The starting design is a 66-residue minibinder with two helices, modelled against a putative nucleic acid-binding protein from Pseudomonadota. Every structure and outcome here is a computed prediction, and none comes from an experiment.

Target: MVVFDTSILALAFDENANPPTDPATGELLTQCSARIDYLIKSLSTAKTRVLIPTPVMAEYLVRAGMDRDKRLTELTGSRVFVIAPFDIRAAVECAGIEDADYVRLRAVPESETKAKVKFDRQIIATAIARSATVIYTGDIGLASRAKRNNIEVVMTWELSLPPVDPQFELQYGEEEMGHVAVLSAQSMGE

Starting binder: DDEPGATPEDAERNERNDALFFSLILEQRSLQRNRGSLSAVEAAFREFLARQAEIRARRAERRARQ

Co-folded model of the target and the binder:
Amino acid sequence: MVVFDTSILALAFDENANPPTDPATGELLTQCSARIDYLIKSLSTAKTRVLIPTPVMAEYLVRAGMDRDKRLTELTGSRVFVIAPFDIRAAVECAGIEDADYVRLRAVPESETKAKVKFDRQIIATAIARSATVIYTGDIGLASRAKRNNIEVVMTWELSLPPVDPQFELQYGEEEMGHVAVLSAQSMGE
Amino acid sequence: DDEPGATPEDAERNERNDALFFSLILEQRSLQRNRGSLSAVEAAFREFLARQAEIRARRAERRARQ
């Protein structure tokens, strides 16, 4: 079982959602759409269910605006999404979340509020309580806190691309069909 | 959560429905990129979700009658 945060949900259900900035280049993440497609295919092949903590669901539905009812039906219409409340089990896990360096936590950047930290702790606690193995996110603050609590994280820019198809490479590769390969690579940069 | 006492046939059906749901997500994403067929896939997705809601409602009715 894996966890999606709000940013990953938005990318999964809206092809036109803005990709994140890739910290390695300082530019918009290339091939974001292909990475999300490959993630969804990989989860399907592995028969993996997706945990959605109710704080994430709330944020996602607030952002949906006029699409709220459609998004709600998509999240609740299948057993693939496990909607997980912040229950007693999660509350106990939340109390046990360790911050590896208490002094460093007091130097929290101004971009992180007490409310944001509380929100992120609830997500991590719910993940632990439900035995989730990975959190998928584009949020650096959530990722840092999850890693300090021994939860694996995959950032949006760390998502794998599908294996290079030898036939596609020969047909559309850098040596023969450069403009086609460039267009394919740019499908995620939009 | 999974329903208690699910049969092997129920488990197989659940796996097929899960795979179909993932496939519909991927198809909707593909058709958002290609606007020409988006409405047909959105209709299929709505129909799938409606059938799942009906199945859940029928299961809840059966449990309430016990």

The binder's first helix lays F21, F22, I25 and L26 across a largely nonpolar target surface that includes F13, I40, L43, V80 and F81. On one side, binder E15 and D18 pair with target K47 and R79; on the other, binder R29 and R33 pair with target D37. The second helix runs past target K70 to G77.

The first step is D18F/A19V/L26V. Binder D18 forms a salt bridge with target R79 and touches V80, A19 grazes S44, and L26 rests against D37, I40 and K41. The variant is far inferior by the score. No reliable pose emerges, perhaps because a charge pair and some nonpolar packing disappear together.

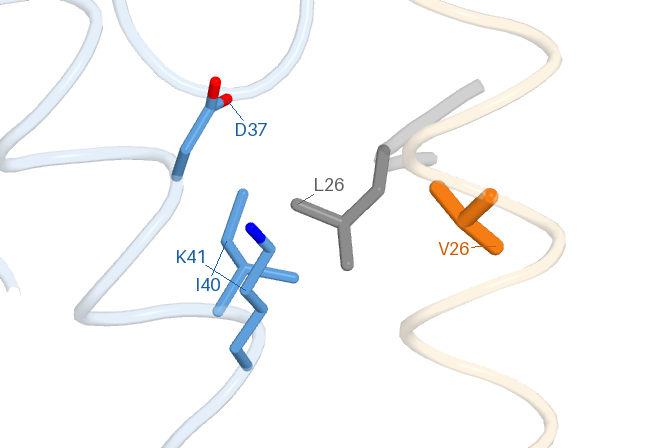
L26V on the earlier pose near target D37, I40 and K41, with the old side chain gray, the new one orange and the target blue. Throughout, dashed lines are the polar contacts of just the one model drawn; the text counts only contacts that most of the models share.

Next comes L26F/R29V. Near L26, binder R29 hydrogen-bonds to the backbone of target L11, A12 and S33 and pairs with D37. Binding is predicted to weaken sharply, and the binder cannot be placed with confidence. Valine can make none of those polar bonds, though the bulkier residue at 26 may also contribute.

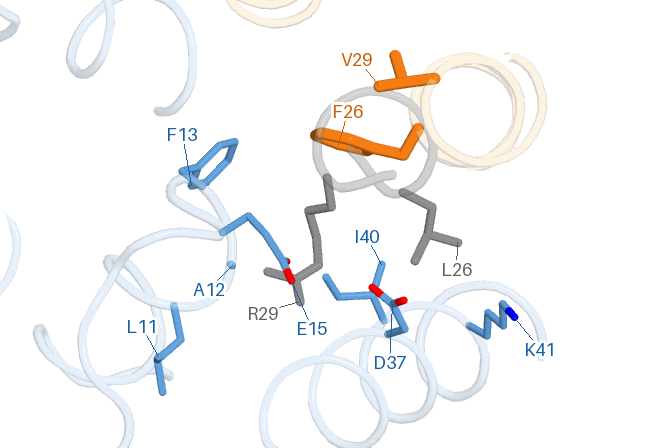
R29V and L26F on the earlier pose, with target residues including L11, A12, D37 and I40.

L26F/E42D again replaces the leucine beside target I40, and shortens the glutamate that pairs with target K70. This is predicted to destabilize the complex greatly. The pose is uncertain; the ring may crowd its site, or aspartate may fall short of the lysine.

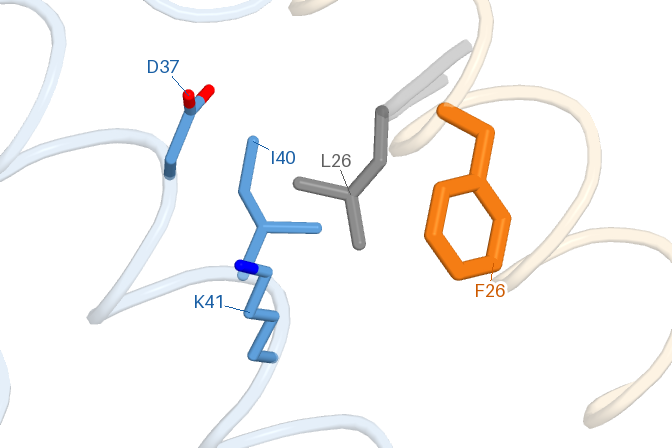
L26F on the earlier pose beside target D37, I40 and K41.

R29K/R56P alters both the arginine at target D37 and the one bonded to the backbone of target T76. By the score it is much inferior, with no dependable pose. Lysine keeps the charge but lacks arginine's spread of hydrogen-bond donors, and proline probably disturbs the second helix.

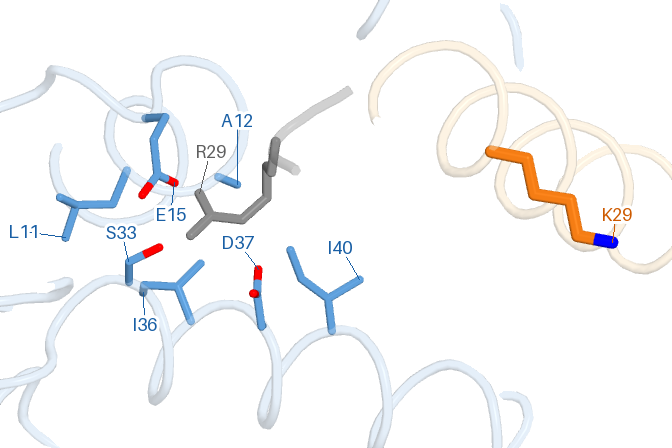
R29K on the earlier pose, with target residues including L11, A12, S33 and D37.

In L26R/F45M, the leucine against target I40 and K41 changes along with a phenylalanine touching target F13. Predicted binding is far weaker, and no clear placement results. A positive charge beside K41 could be unwelcome, as could losing the aromatic contact.

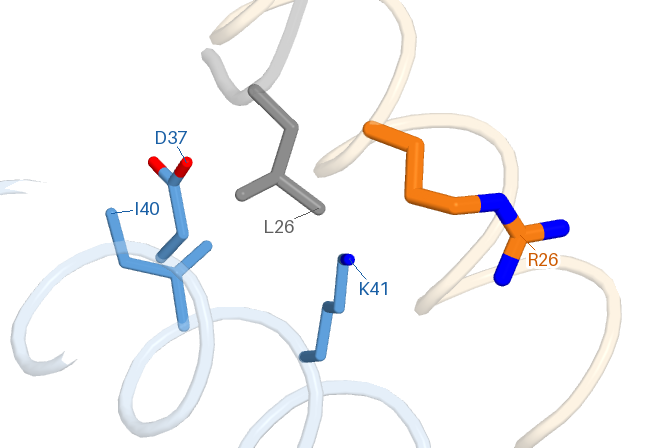
L26R on the earlier pose near target D37, I40 and K41.

G36A/R51N changes a loop residue and a second-helix residue, neither in steady contact with the target. The variant is superior by the score and becomes the parent sequence. The new side chains make no steady contact either, while binder Q28 gains a hydrogen bond to target E74 and binder L49 loses its hold on T73, E74 and G77. These contacts do not clearly explain the gain; alanine may stiffen the loop.

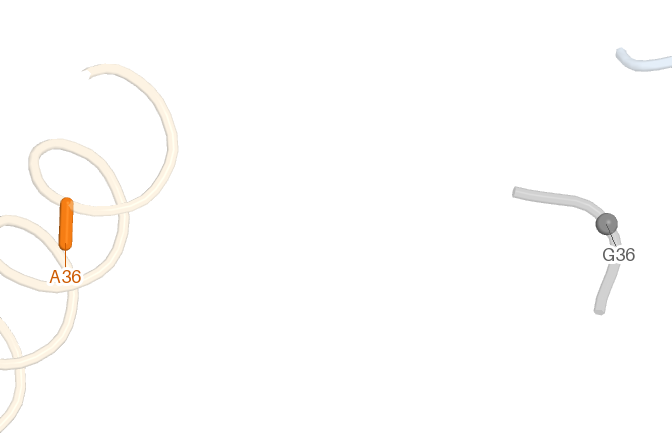
G36A with the old binder overlaid on the new pose and no target residue close enough to draw.

E12P/L49F follows, at two positions that lack steady target contacts in this parent. It is predicted to stabilize the complex greatly, and both changes are carried forward. Binder F49 lies against target T73, E74 and G77, while P12 makes no steady contact. Binder F48 now meets target S78, and the E42–K70 and R56–T76 links return, although Q28's bond and a few other contacts go. The larger ring plausibly seats the second helix over the glycine, but proline's share is unknown.

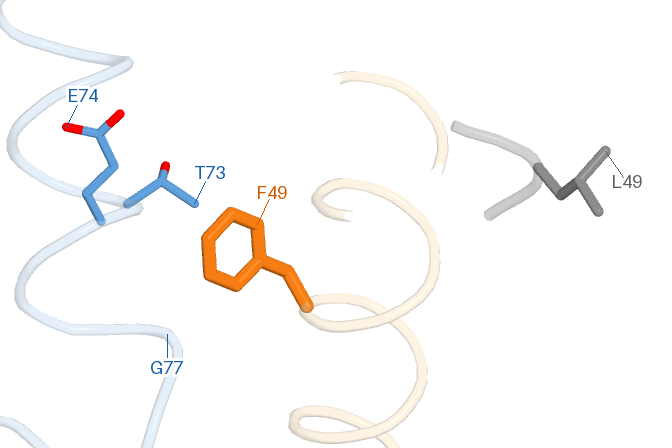
L49F at target T73, E74 and G77, with the old binder overlaid on the new pose.

A6R/Q28R replaces a loop alanine without steady contacts and a glutamine that brushes target K70 and E74. By the score the variant is about level, so the parent sequence stays. Binder R28 pairs with E74 but also approaches the positive K70 and R71, so attraction and repulsion may cancel. R6 finds no steady partner.

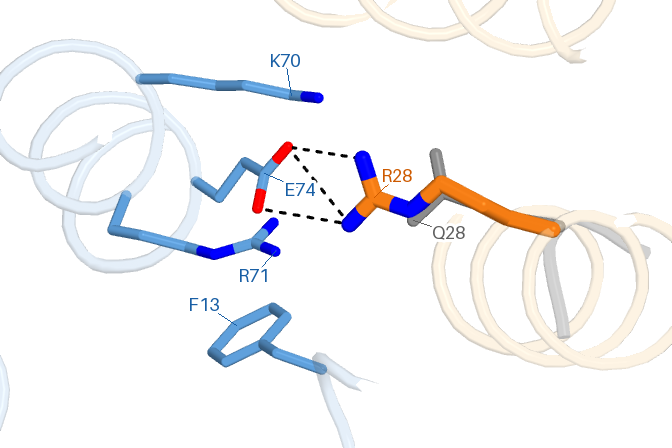
Q28R among target F13, K70, R71 and E74.

With N14D/F45L, the outgoing asparagine touches target R79, and the phenylalanine no longer has a steady target contact. A large weakening of binding is predicted. Binder D14 touches R79 without forming a salt bridge, L45 has no partner, and R56 loses its bond to target T76. F45 may help support the binder's own fold.

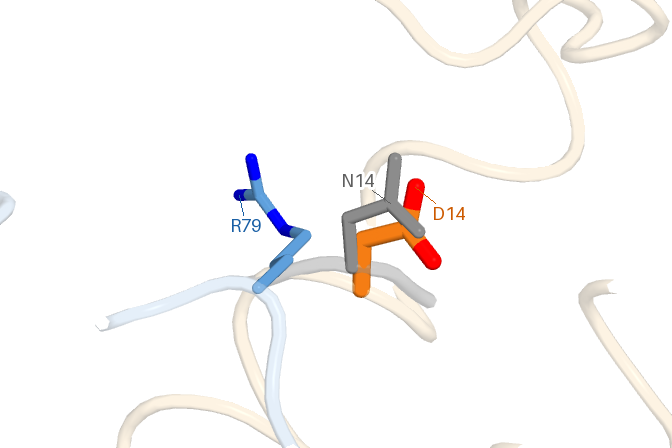
N14D beside target R79.

F21V/R33F changes the ring lying on target S78, V80 and F81, and the arginine bonded to target S33 and D37. The result is far inferior by the score, without a trustworthy pose. Valine probably leaves a gap, and phenylalanine cannot replace the polar bonds.

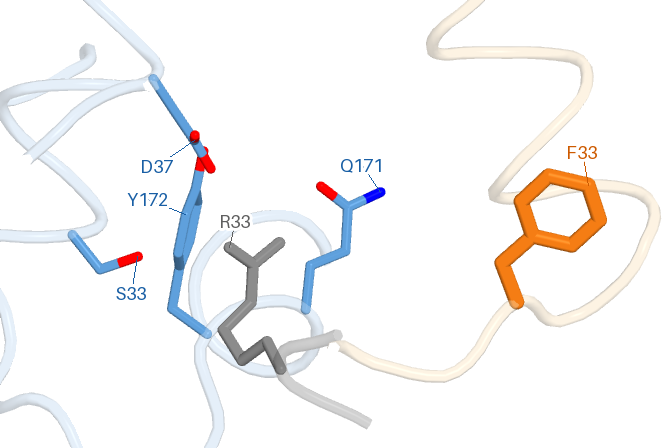
R33F on the earlier pose near target S33, D37, Q171 and Y172.

D2E/F49L lengthens the aspartate paired with target R49 and restores leucine where the ring meets target T73, E74 and G77. The complex is predicted to be much less stable. Neither new residue holds a steady contact, and binder E42 and R56 lose their links to target K70 and T76. This fits an anchoring role for F49, although D2E clouds the comparison.

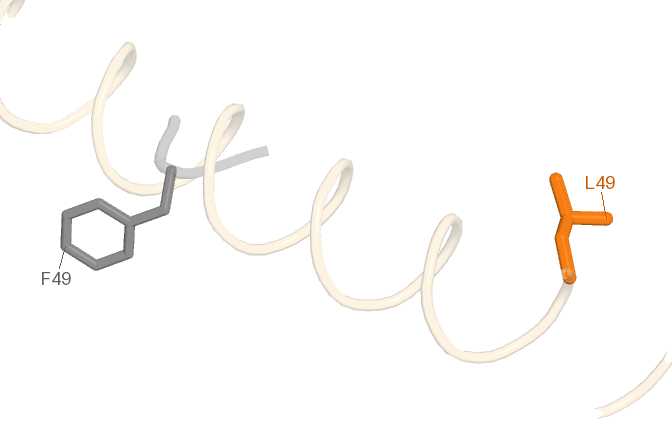
F49L with the old binder overlaid on the new pose and no target residue close enough to draw.

The next step is E3D/Q32K/R33Q. Binder E3 skims target R79, Q32 touches target E15, and R33 bonds to S33 and D37. Binding is predicted to weaken substantially. The pose shifts and D3 has no steady contact. Q33 keeps a hydrogen bond to S33 but no salt bridge, while K32 bonds to the backbone of target F13 yet sits near K70 and R71. Lost attraction and added repulsion may both matter.

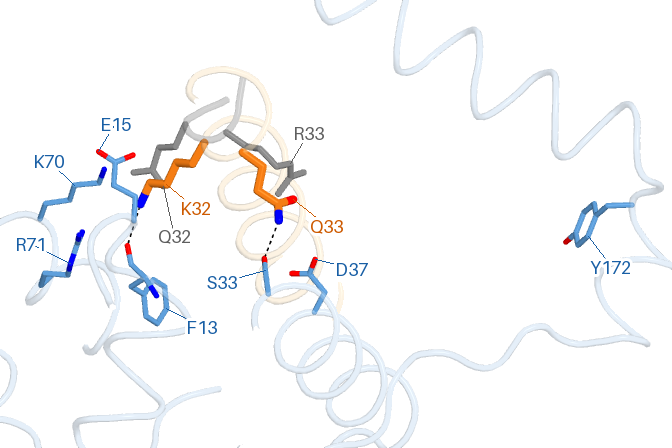
Q32K and R33Q, with target residues including F13, E15, S33, D37, K70 and R71.

N14T/E42S changes the asparagine against target R79 and the glutamate paired with target K70. The score places it far below the parent sequence. Binder T14 still touches R79, but S42 makes no steady contact and R56 lets go of target T76. Losing the salt bridge may loosen the second helix.

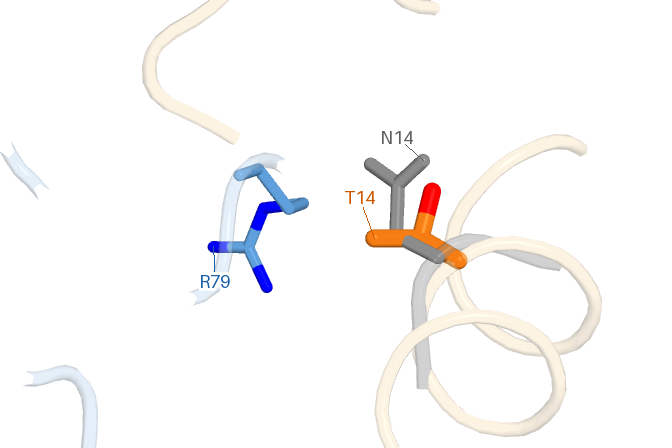
N14T beside target R79.

E15L/A36I replaces the binder glutamate paired with target K47 and a loop alanine without steady contacts. It is predicted to destabilize the complex severely, leaving the placement uncertain. Leucine cannot balance the lysine's charge, and a branched residue may strain the loop.

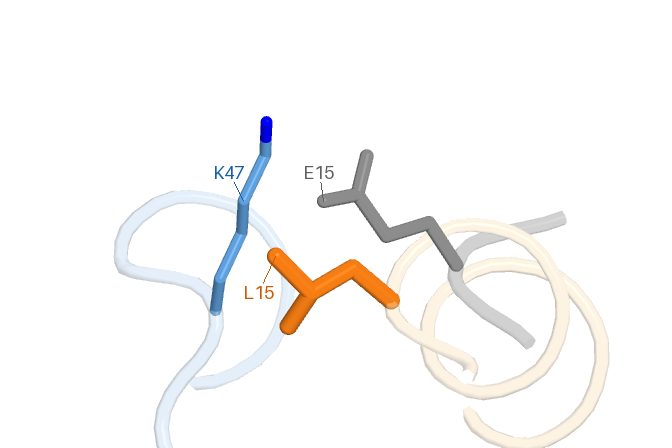
E15L beside target K47.

In L26I/Q32N/F48E, the outgoing residues touch target D37, I40 and K41, target E15, and target S78, respectively. Predicted binding weakens greatly, and no convincing pose forms. Isoleucine's branching may fit poorly, but shortening Q32 or trading a ring for a charge could equally be responsible.

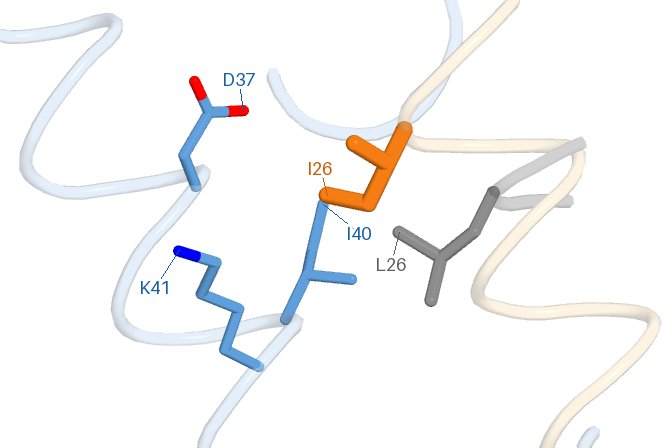
L26I near target D37, I40 and K41.

D1E/R56E changes a terminal residue without steady contacts and the arginine now bonded to the backbone of target T76 and S78. This variant is much inferior by the score. Binder E1 gains a salt bridge with target R49, but E56 has no steady partner, probably because glutamate cannot donate hydrogen bonds to backbone carbonyls.

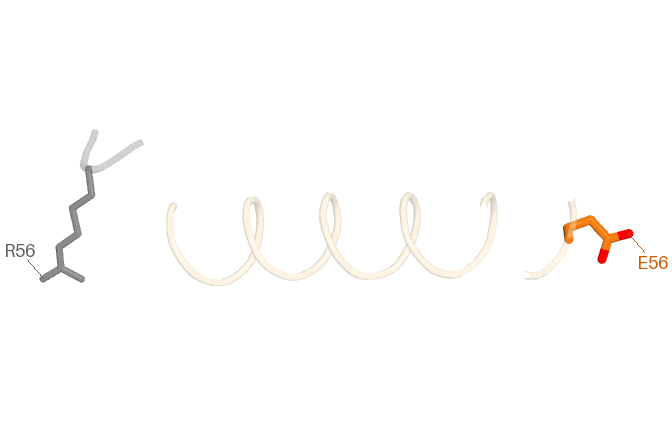
R56E with the old binder overlaid on the new pose and no target residue close enough to draw.

A6R/R13E/N14D alters two residues without steady contacts and the asparagine touching target R79. Binding is predicted to strengthen, and all three changes are kept. This time binder D14 forms a salt bridge with R79, and E3 gains one with target R49. E13 has no steady contact, and R6 sits near the like-charged R79. A more acidic first helix may suit this basic patch. N14D's earlier poor showing could therefore reflect F45L, though neither step isolates it.

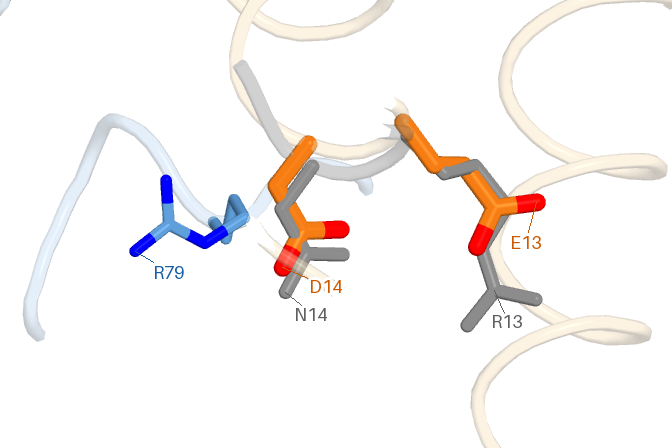
N14D and R13E, with target R79.

This variant is the best overall, far superior to the start by the score and with a confidently predicted interface. It carries A6R, E12P, R13E, N14D, G36A, L49F and R51N.

Final binder: DDEPGRTPEDAPEDERNDALFFSLILEQRSLQRNRASLSAVEAAFREFFANQAEIRARRAERRARQ

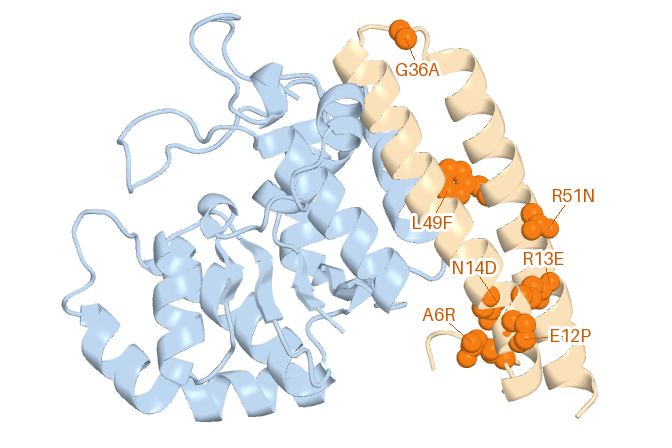
The final complex, with the target pale blue, the binder pale orange and side chains that differ from the start as orange spheres.

For this target, the predictions favor a nonpolar center of binder F21, F22, I25 and L26 over target F13, I40, L43, V80 and F81. Around it, they favor acidic residues at binder 2, 3, 14, 15 and 18 facing target K47, R49 and R79, and arginines at 29 and 33 facing S33 and D37. On the second helix they favor phenylalanines at 48 and 49 by target S78 and G77, glutamate at 42 for K70, and arginine at 56 for the backbone of T76 and S78.

The predictions argue against removing these charge pairs, shrinking the aromatic residues, including F45, or replacing L26, and added positive charge near target K70 and R71 shows no benefit. Because every step combines changes, these are patterns across variants, and the contribution of any one position remains an inference.